User: The target is a DUF1840 domain-containing protein from Betaproteobacteria: MLVKFTSSTSGQIMMFAPVARQLLEIVGKDCNARGVITTEQLPDAIHRLREASADAKNPDHAEAVSPDENEDAKESVHVGLGQRAYPLIELLEWTRKEDGYVLWEASGDF
The starting binder is a nanobody: QVQLVETGGGLVQPGGSLRLSCTASGFAVSNYDMTWYRQAPGKQRELVAVIRAEGNLKNYTDSVRGRFTISRDNTKNMVYLQMNSLKPEDTAVYYCNVPKNKSWGQGTQVTVSS

Predicted complex (target, then binder):
């Protein structure tokens, strides 16, 4: 199932429902088939997503990285929350600059 | 020139219903996403509902989902907001708009009070 995020002032992005659910839960939204992140909510949404991405940006990798395990660390970074959140964060930031809102739409609740 | 005129507000008891109307001129409502916003005293204007140009899909803020319905009539160039199960926290001036338009109408006052 794909979820489409559409900015009122910018572009749109699509992602699979499991990724969208993870990001929307961080923002504090229920994953109904359709919803909105309003202009007033954009600053907090961006902050929450950036904070969650920073926490997941491999603090365990930095502490657990011994000289001998760089390959596993690189693979973990490629699937990290920051990579999944980045397209949505960017959409929200551009939308915030124009005082817009962001809708999401899917074929069903997810 | 784009103009949006809101009507249909009034005083209503909690649990009551109202239907707001928005008359648009200077553009066809069928070609744009159309929005309703509201502003309570001392608060910022907030989005309430959107009806998409594409597919007539409808989106609502969490606080009104299941109670409010946005619709439009392209032949009359009008947009509506049906408000059911009204609560005191719905008290505000209601505005319709189109994205990127910075020129707001006067709005229509909705007051929900026992």
């Amino acid at each position: 199932m794909l979820v489409k995020f559409t900015s009122s002032t910018s572009g749109q992005i699509m992602m699979f429902a499991p990724v969208a659910r993870q990001l929307l839960e961080i923002v504090g939204k229920d994953c109904n088939a359709r919803g909105v992140i309003t202009t007033e909510q954009l600053p907090d949404a961006i902050h929450r997503l950036r904070e969650a991405s920073a926490d997941a940006k491999n603090p365990d990798h930095a502490e657990a990285v011994s000289p001998d395990e760089n390959e596993d660390a690189k693979e973990s970074v490629h699937v990290g929350l920051g990579q999944r959140a980045y397209p949505l964060i960017e959409l929200l930031e551009w939308t915030r600059k124009e005082d817009g809102y962001v809708l999401w739409e899917a074929s069903g609740d997810f | 020139q784009v103009q949006l005129v809101e009507t249909g507000g009034g005083l209503v008891q909690p649990g009551g219903s109202l239907r707001l109307s928005c008359t648009a001129s200077g553009f066809a409502v069928s070609n744009y996403d159309m929005t309703w916003y509201r502003q309570a005293p001392g608060k910022q204007r907030e989005l309430v509902a959107v009806i998409r140009a594409e597919g007539n899909l409808k989106n609502y803020t969490d606080s009104v989902r299941g109670r409010f319905t946005i619709s439009r009539d392209n032949t009359k160039n009008m947009v509506y907001l049906q408000m059911n199960s009204l609560k005191p926290e719905d008290t505000a001036v209601y505005y319709c708009n189109v994205p990127k338009n910075k020129s707001w109408g006067q709005g229509t006052q909705v007051t929900v009070s026992s």
Where do they meet?

Model: Mostly on target strands carrying R34 to V36 and L103 to E105, plus loop residues such as Y101. The binder's T35, L47 and V50 lie against target Y101, while its R52 and D62 form salt bridges with target E105 and K29. Numbering is sequential along each chain, not by antibody convention. All structures and outcomes here are computed, not measured.

User: Imagine a binder mutant with D33->V and E54->Q. How does its affinity compare?

Model: Predicted affinity is lower. V33 in CDR1 only grazes target Y101, Q54 in CDR2 gives up a faint contact with target K4, and binder K100 leaves target T9. Removing these negative charges buys little new contact, so the start remains the working design.

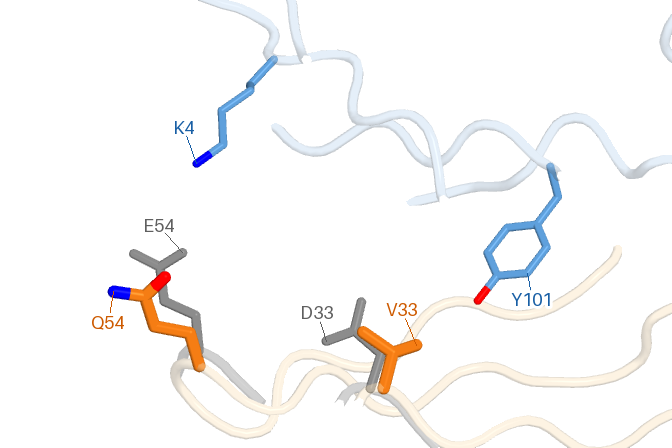
D33->V and E54->Q near target K4 and Y101, with old side chains gray, new ones orange and target residues blue. Only one of the repeated predictions is pictured each time, with dashes for its possible hydrogen bonds; the text follows the consensus of the predictions, so the two can differ.

User: Is N56->G predicted to strengthen or weaken binding?

Model: Neither; predicted binding stays about the same. This CDR2 position makes no lasting contact as either residue, and the mutation is not kept.

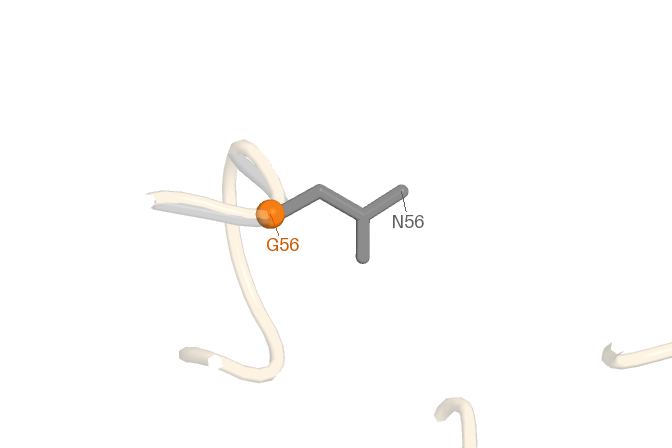
N56->G, with no target residue close enough to draw.

User: Is V50->W with K100->N an improvement or a regression?

Model: A large predicted regression, with no reliable bound structure. V50 in CDR2 fits against target Y101 and L103, where tryptophan may be too bulky. But K100 in CDR3, which rests on target T9, changes too, so the blame cannot be assigned.

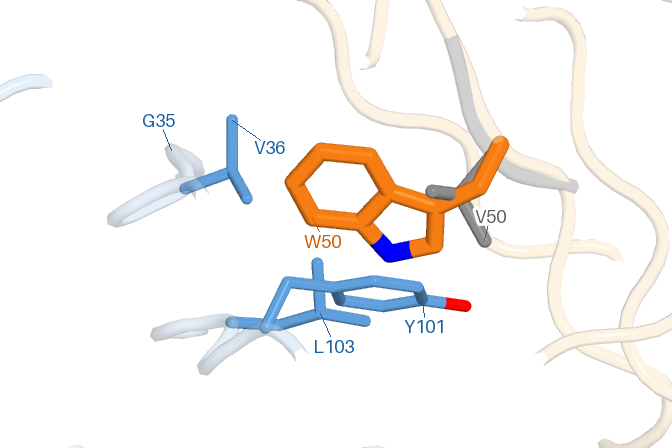
V50->W laid onto the earlier pose, beside target G35, V36, Y101 and L103.

User: Is G55->L with K58->P an upgrade?

Model: Yes, a predicted upgrade, and it becomes the working design. L55 stays clear of the target, P58 retains the backbone hydrogen bond to target R34, and binder T61 now reaches target V36. Proline may stiffen CDR2 in a useful shape, though the two mutations cannot be separated.

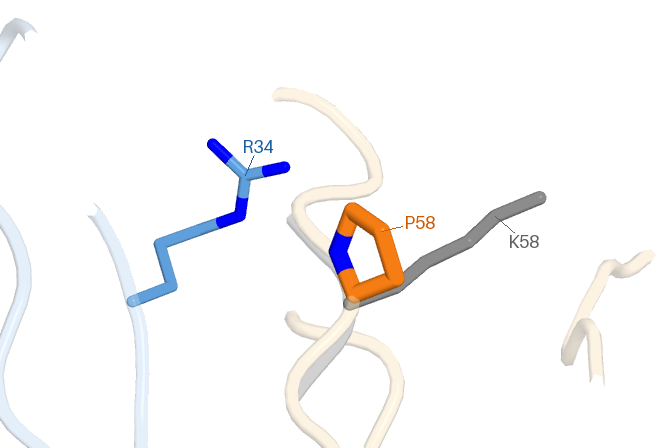
K58->P beside target R34.

User: Can V50->A with R52->A out-bind the working design?

Model: No, it is predicted to fall far short, and its placement is uncertain. Alanine likely cannot replace V50's cover of target Y101 and L103, or R52's contact with target L103 and salt bridge to target E105.

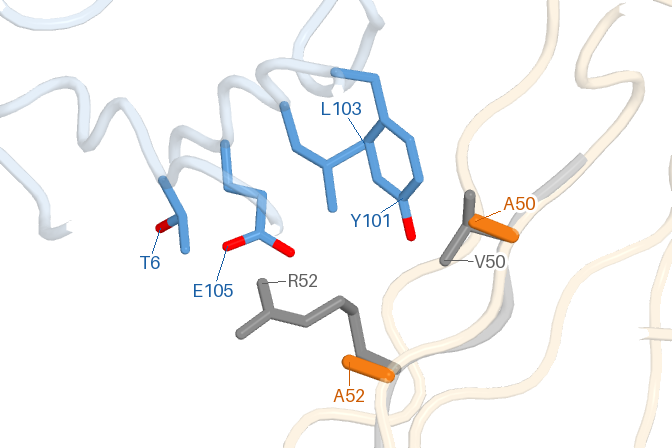
V50->A and R52->A laid onto the earlier pose, near target T6, Y101, L103 and E105.

User: Suppose the mutations are T35->N and R52->S. How does affinity compare?

Model: It is predicted to be much lower, with no trustworthy pose. T35 in CDR1 normally leans on target Y101, and serine lacks R52's reach and charge for target E105. Either change could contribute.

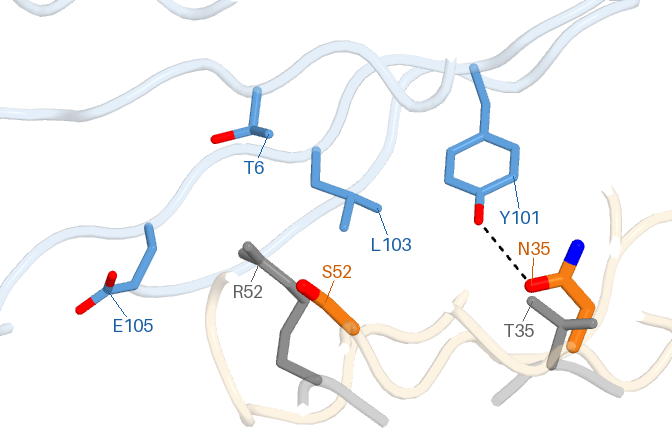
T35->N and R52->S near target T6, Y101, L103 and E105.

User: Does L57->F strengthen or weaken binding?

Model: It is predicted to weaken it. Both side chains at this CDR2 position merely brush target R34 and E105, so the contacts do not explain the drop.

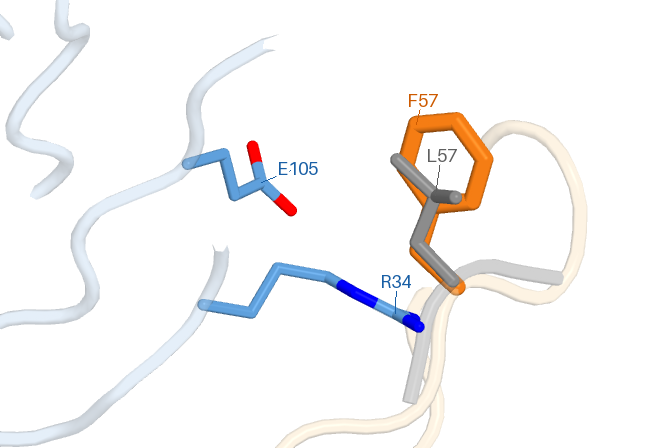
L57->F beside target R34 and E105.

User: Is R52->M with E54->W an improvement or a regression?

Model: A large predicted regression, without a dependable docking position. Methionine might still cover target L103, but it cannot form a salt bridge with target E105. Tryptophan also adds bulk where E54 only skims target K4, which clouds the cause.

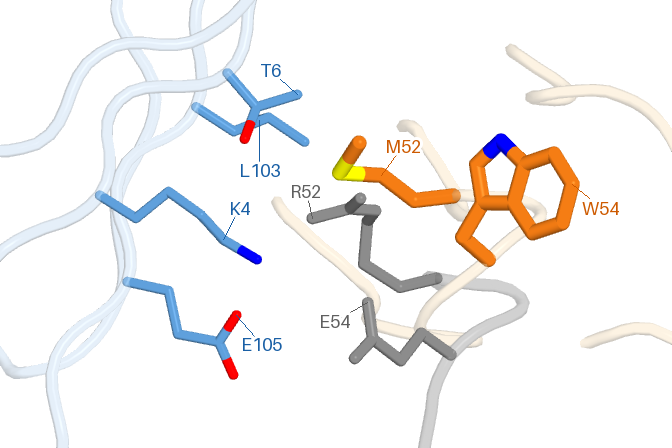
R52->M and E54->W near target K4, T6, L103 and E105.

User: Is L57->E with P58->L an upgrade?

Model: No, it is a steep predicted downgrade, and no convincing complex emerges. Glutamate may be repelled by nearby target E105, while losing proline may loosen the backbone that bonds to target R34.

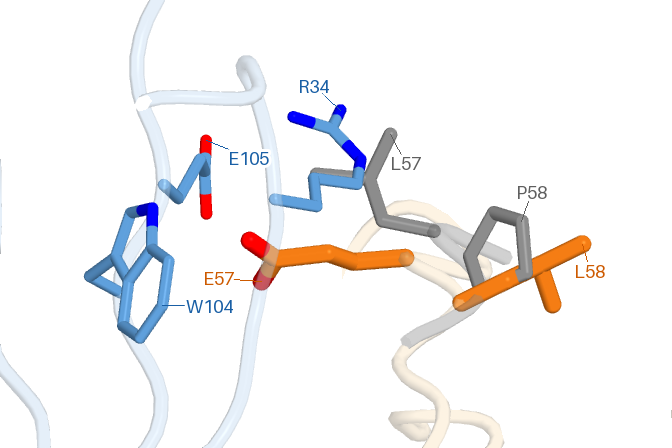
L57->E and P58->L near target R34, W104 and E105.

User: Can N56->G, now alongside L55 and P58, out-bind the working design?

Model: Yes, it is predicted to, and it is carried forward. Position 56 still has no stable target contact, so the gain has no direct explanation. Glycine permits unusual backbone angles, which may matter more now that the binder has lost G55 and gained P58.

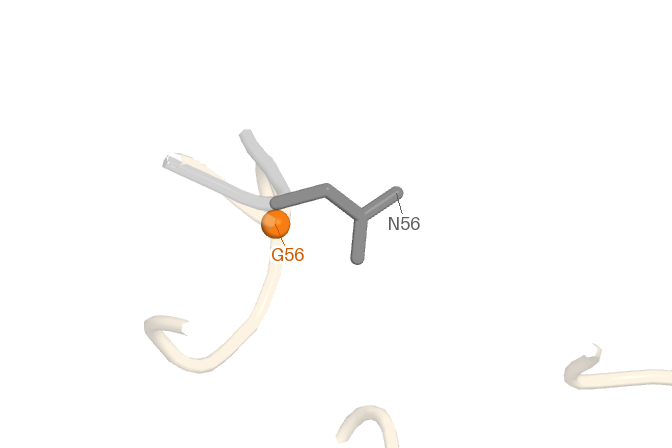
N56->G, with no target residue within drawing range.

User: Imagine T35->R with L57->Y. How does affinity compare?

Model: Predicted affinity is lower. R35 still lies against target Y101, Y57 hardly reaches target R34 and E105, and binder N59 stops packing against target G35. The larger side chains add no new partners and may shift the fit.

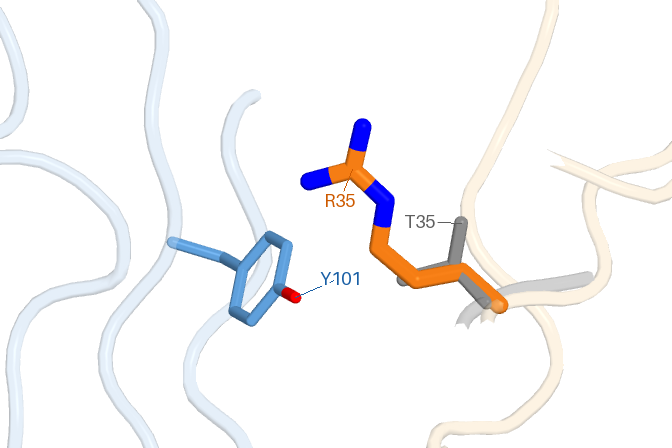
T35->R beside target Y101.

User: Does R52->S alone strengthen or weaken binding?

Model: It is predicted to weaken it greatly. Arginine lies across target L103 and E105 and pairs with the glutamate's charge, whereas serine holds on to nothing. This isolates R52's importance, probably as a long side chain offering both nonpolar surface and a positive tip.

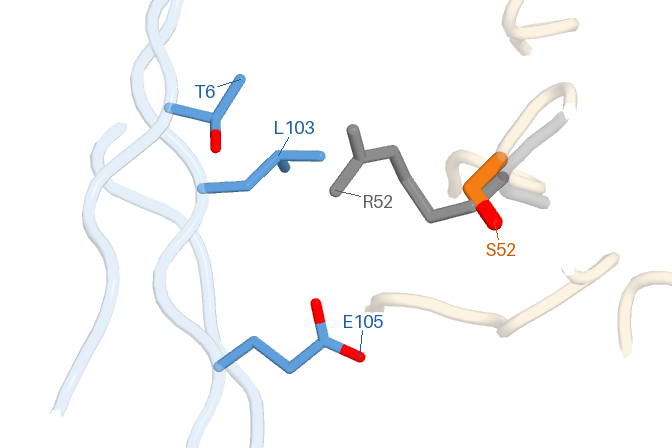
R52->S near target T6, L103 and E105.

User: Is L57->R with N59->F an improvement or a regression?

Model: A predicted improvement, and the new working design. R57 turns a glancing contact into packing and a salt bridge with target E105, despite the like charge of target R34 nearby. F59 in CDR2 gives up a hydrogen bond to the target G35 backbone but spreads over target R34, L103 and E105. Binder T61 leaves target V36. The new charge pair and broad ring plausibly outweigh these losses, though neither earns sole credit.

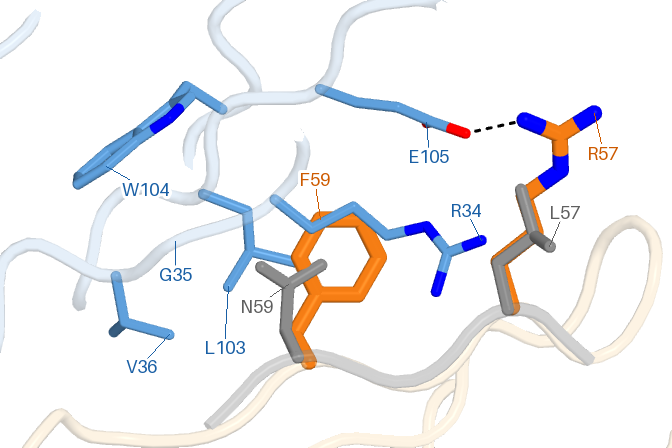
L57->R and N59->F near target R34, G35, L103 and E105.

User: Is R57->K with P58->I an upgrade?

Model: No, a large predicted downgrade. K57 keeps the salt bridge to target E105, but I58 loses the backbone hydrogen bond to target R34 and only grazes it. That suggests a disturbed loop, although lysine may share the blame.

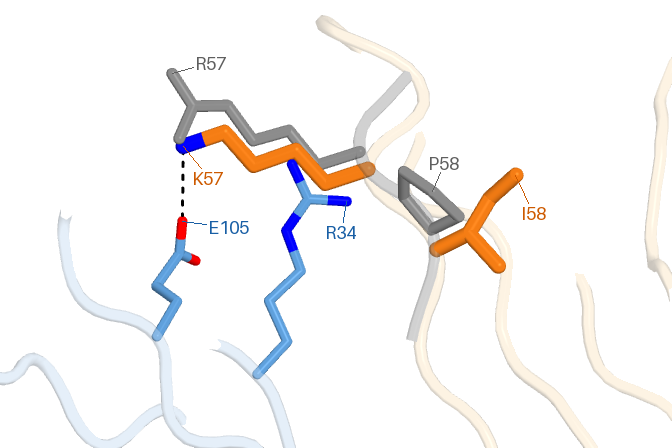
R57->K and P58->I beside target R34 and E105.

User: Can F59->Y with P99->A out-bind the working design?

Model: No, it is predicted to fall short. Y59 stays on target R34 and L103, trading packing against target E105 for a hydrogen bond. In CDR3, A99 loses proline's light touch on target S8 and Y101. Either difference could be responsible.

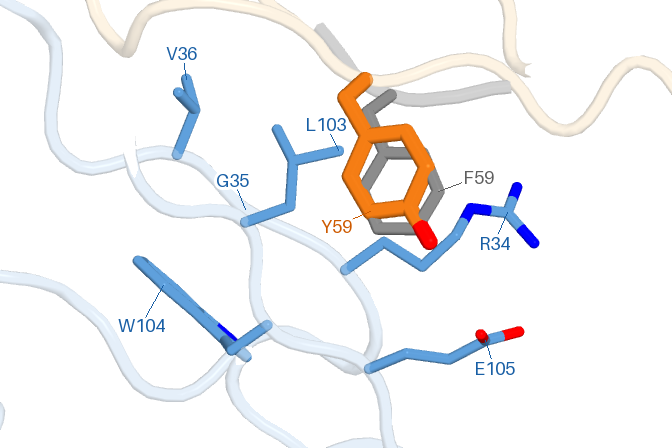
F59->Y near target R34, L103 and E105.

User: Suppose the mutations are R52->Y and F59->M. How does affinity compare?

Model: It is predicted to be far lower, with no credible bound arrangement. Both original residues rest on target L103, and F59 also covers target R34 and E105. Changing both probably disrupts the center of the interface.

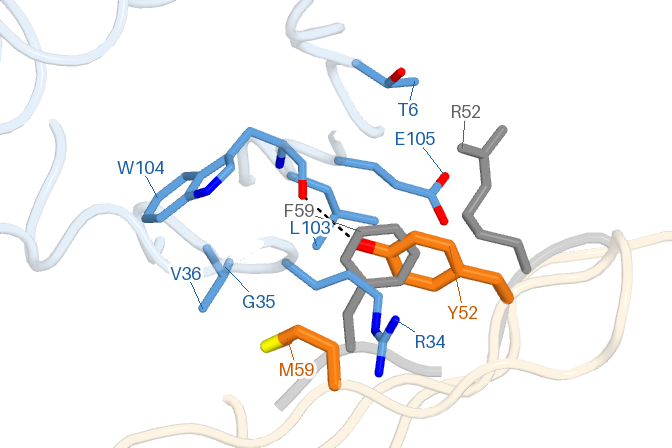
R52->Y and F59->M near target T6, R34, L103 and E105.

User: Does F59->H with K100->H strengthen or weaken binding?

Model: It is predicted to weaken it sharply. H59 keeps target R34 and L103 and hydrogen-bonds to the backbone of target G35 and W104, but no longer packs on target E105. H100 just brushes target S8 and T9, where lysine now has no firm contact. The added polar bonds apparently do not compensate.

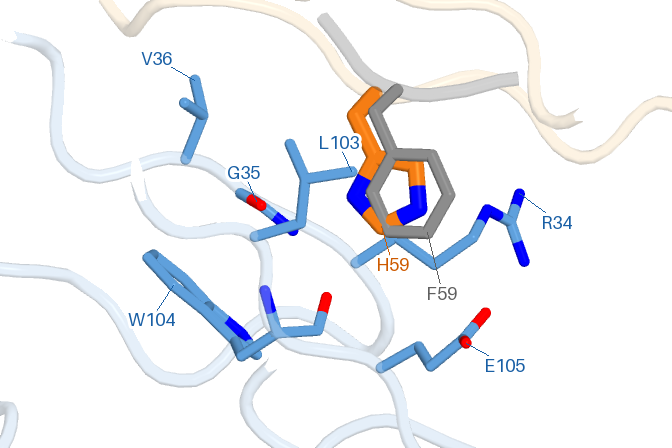
F59->H near target R34, G35, L103, W104 and E105.

User: Is F59->N with K100->R an improvement or a regression?

Model: A large predicted regression. N59 bonds to the backbone of target G35 and W104 and keeps target L103, but drops the packing on target R34 and E105. R100 gains a hydrogen bond to the target T9 backbone and a salt bridge with target E98, and binder L47 and T61 reach target V36. However, binder R57 loses its salt bridge to target E105. Gains elsewhere seem unable to offset a weaker hold around that glutamate.

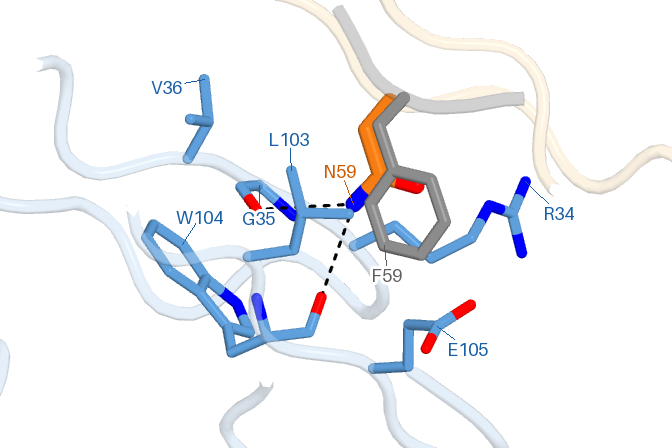
F59->N near target R34, G35, L103, W104 and E105.

User: Which design is best overall?

Model: The one carrying G55->L, N56->G, L57->R, K58->P and N59->F, all in CDR2. It is predicted to bind far better than the start, with a confidently modelled interface.
Its sequence is: QVQLVETGGGLVQPGGSLRLSCTASGFAVSNYDMTWYRQAPGKQRELVAVIRAELGRPFYTDSVRGRFTISRDNTKNMVYLQMNSLKPEDTAVYYCNVPKNKSWGQGTQVTVSS

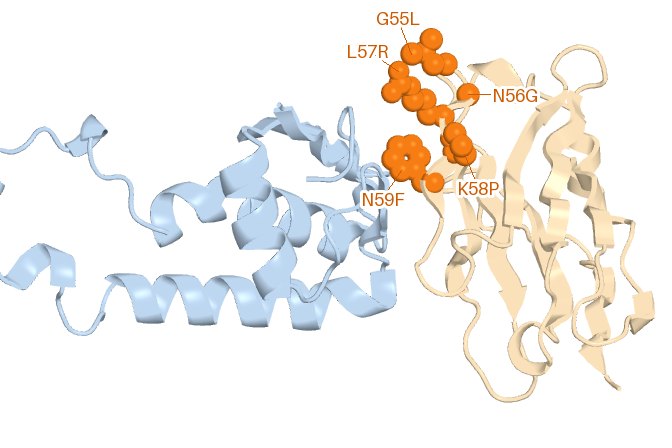
The final complex, with the target pale blue, the binder pale orange and side chains that differ from the start as orange spheres.

User: What does this target want from a binder?

Model: The predictions favor covering target L103 and Y101 while bringing positive charge to target E105. On the binder, that means modestly sized T35, L47 and V50 against target Y101, phenylalanine at 59 across target R34, L103 and E105, and arginine at 52 and 57. In the best design, R52 rests on target L103 and R57 supplies the salt bridge.

They also favor L55, G56 and P58 together, probably for loop shape, with the backbone of P58 bonding to target R34. In the framework, D62 pairs with target K29, and R65 bonds to the target R34 backbone, though neither is varied here.

The clearest thing to avoid is replacing R52, and an aromatic ring at 57 is also disfavored. Mutants that resize V50, replace P58 or swap F59 for a more polar residue all fare worse in the predictions, but each carries a second mutation, so those warnings are less certain.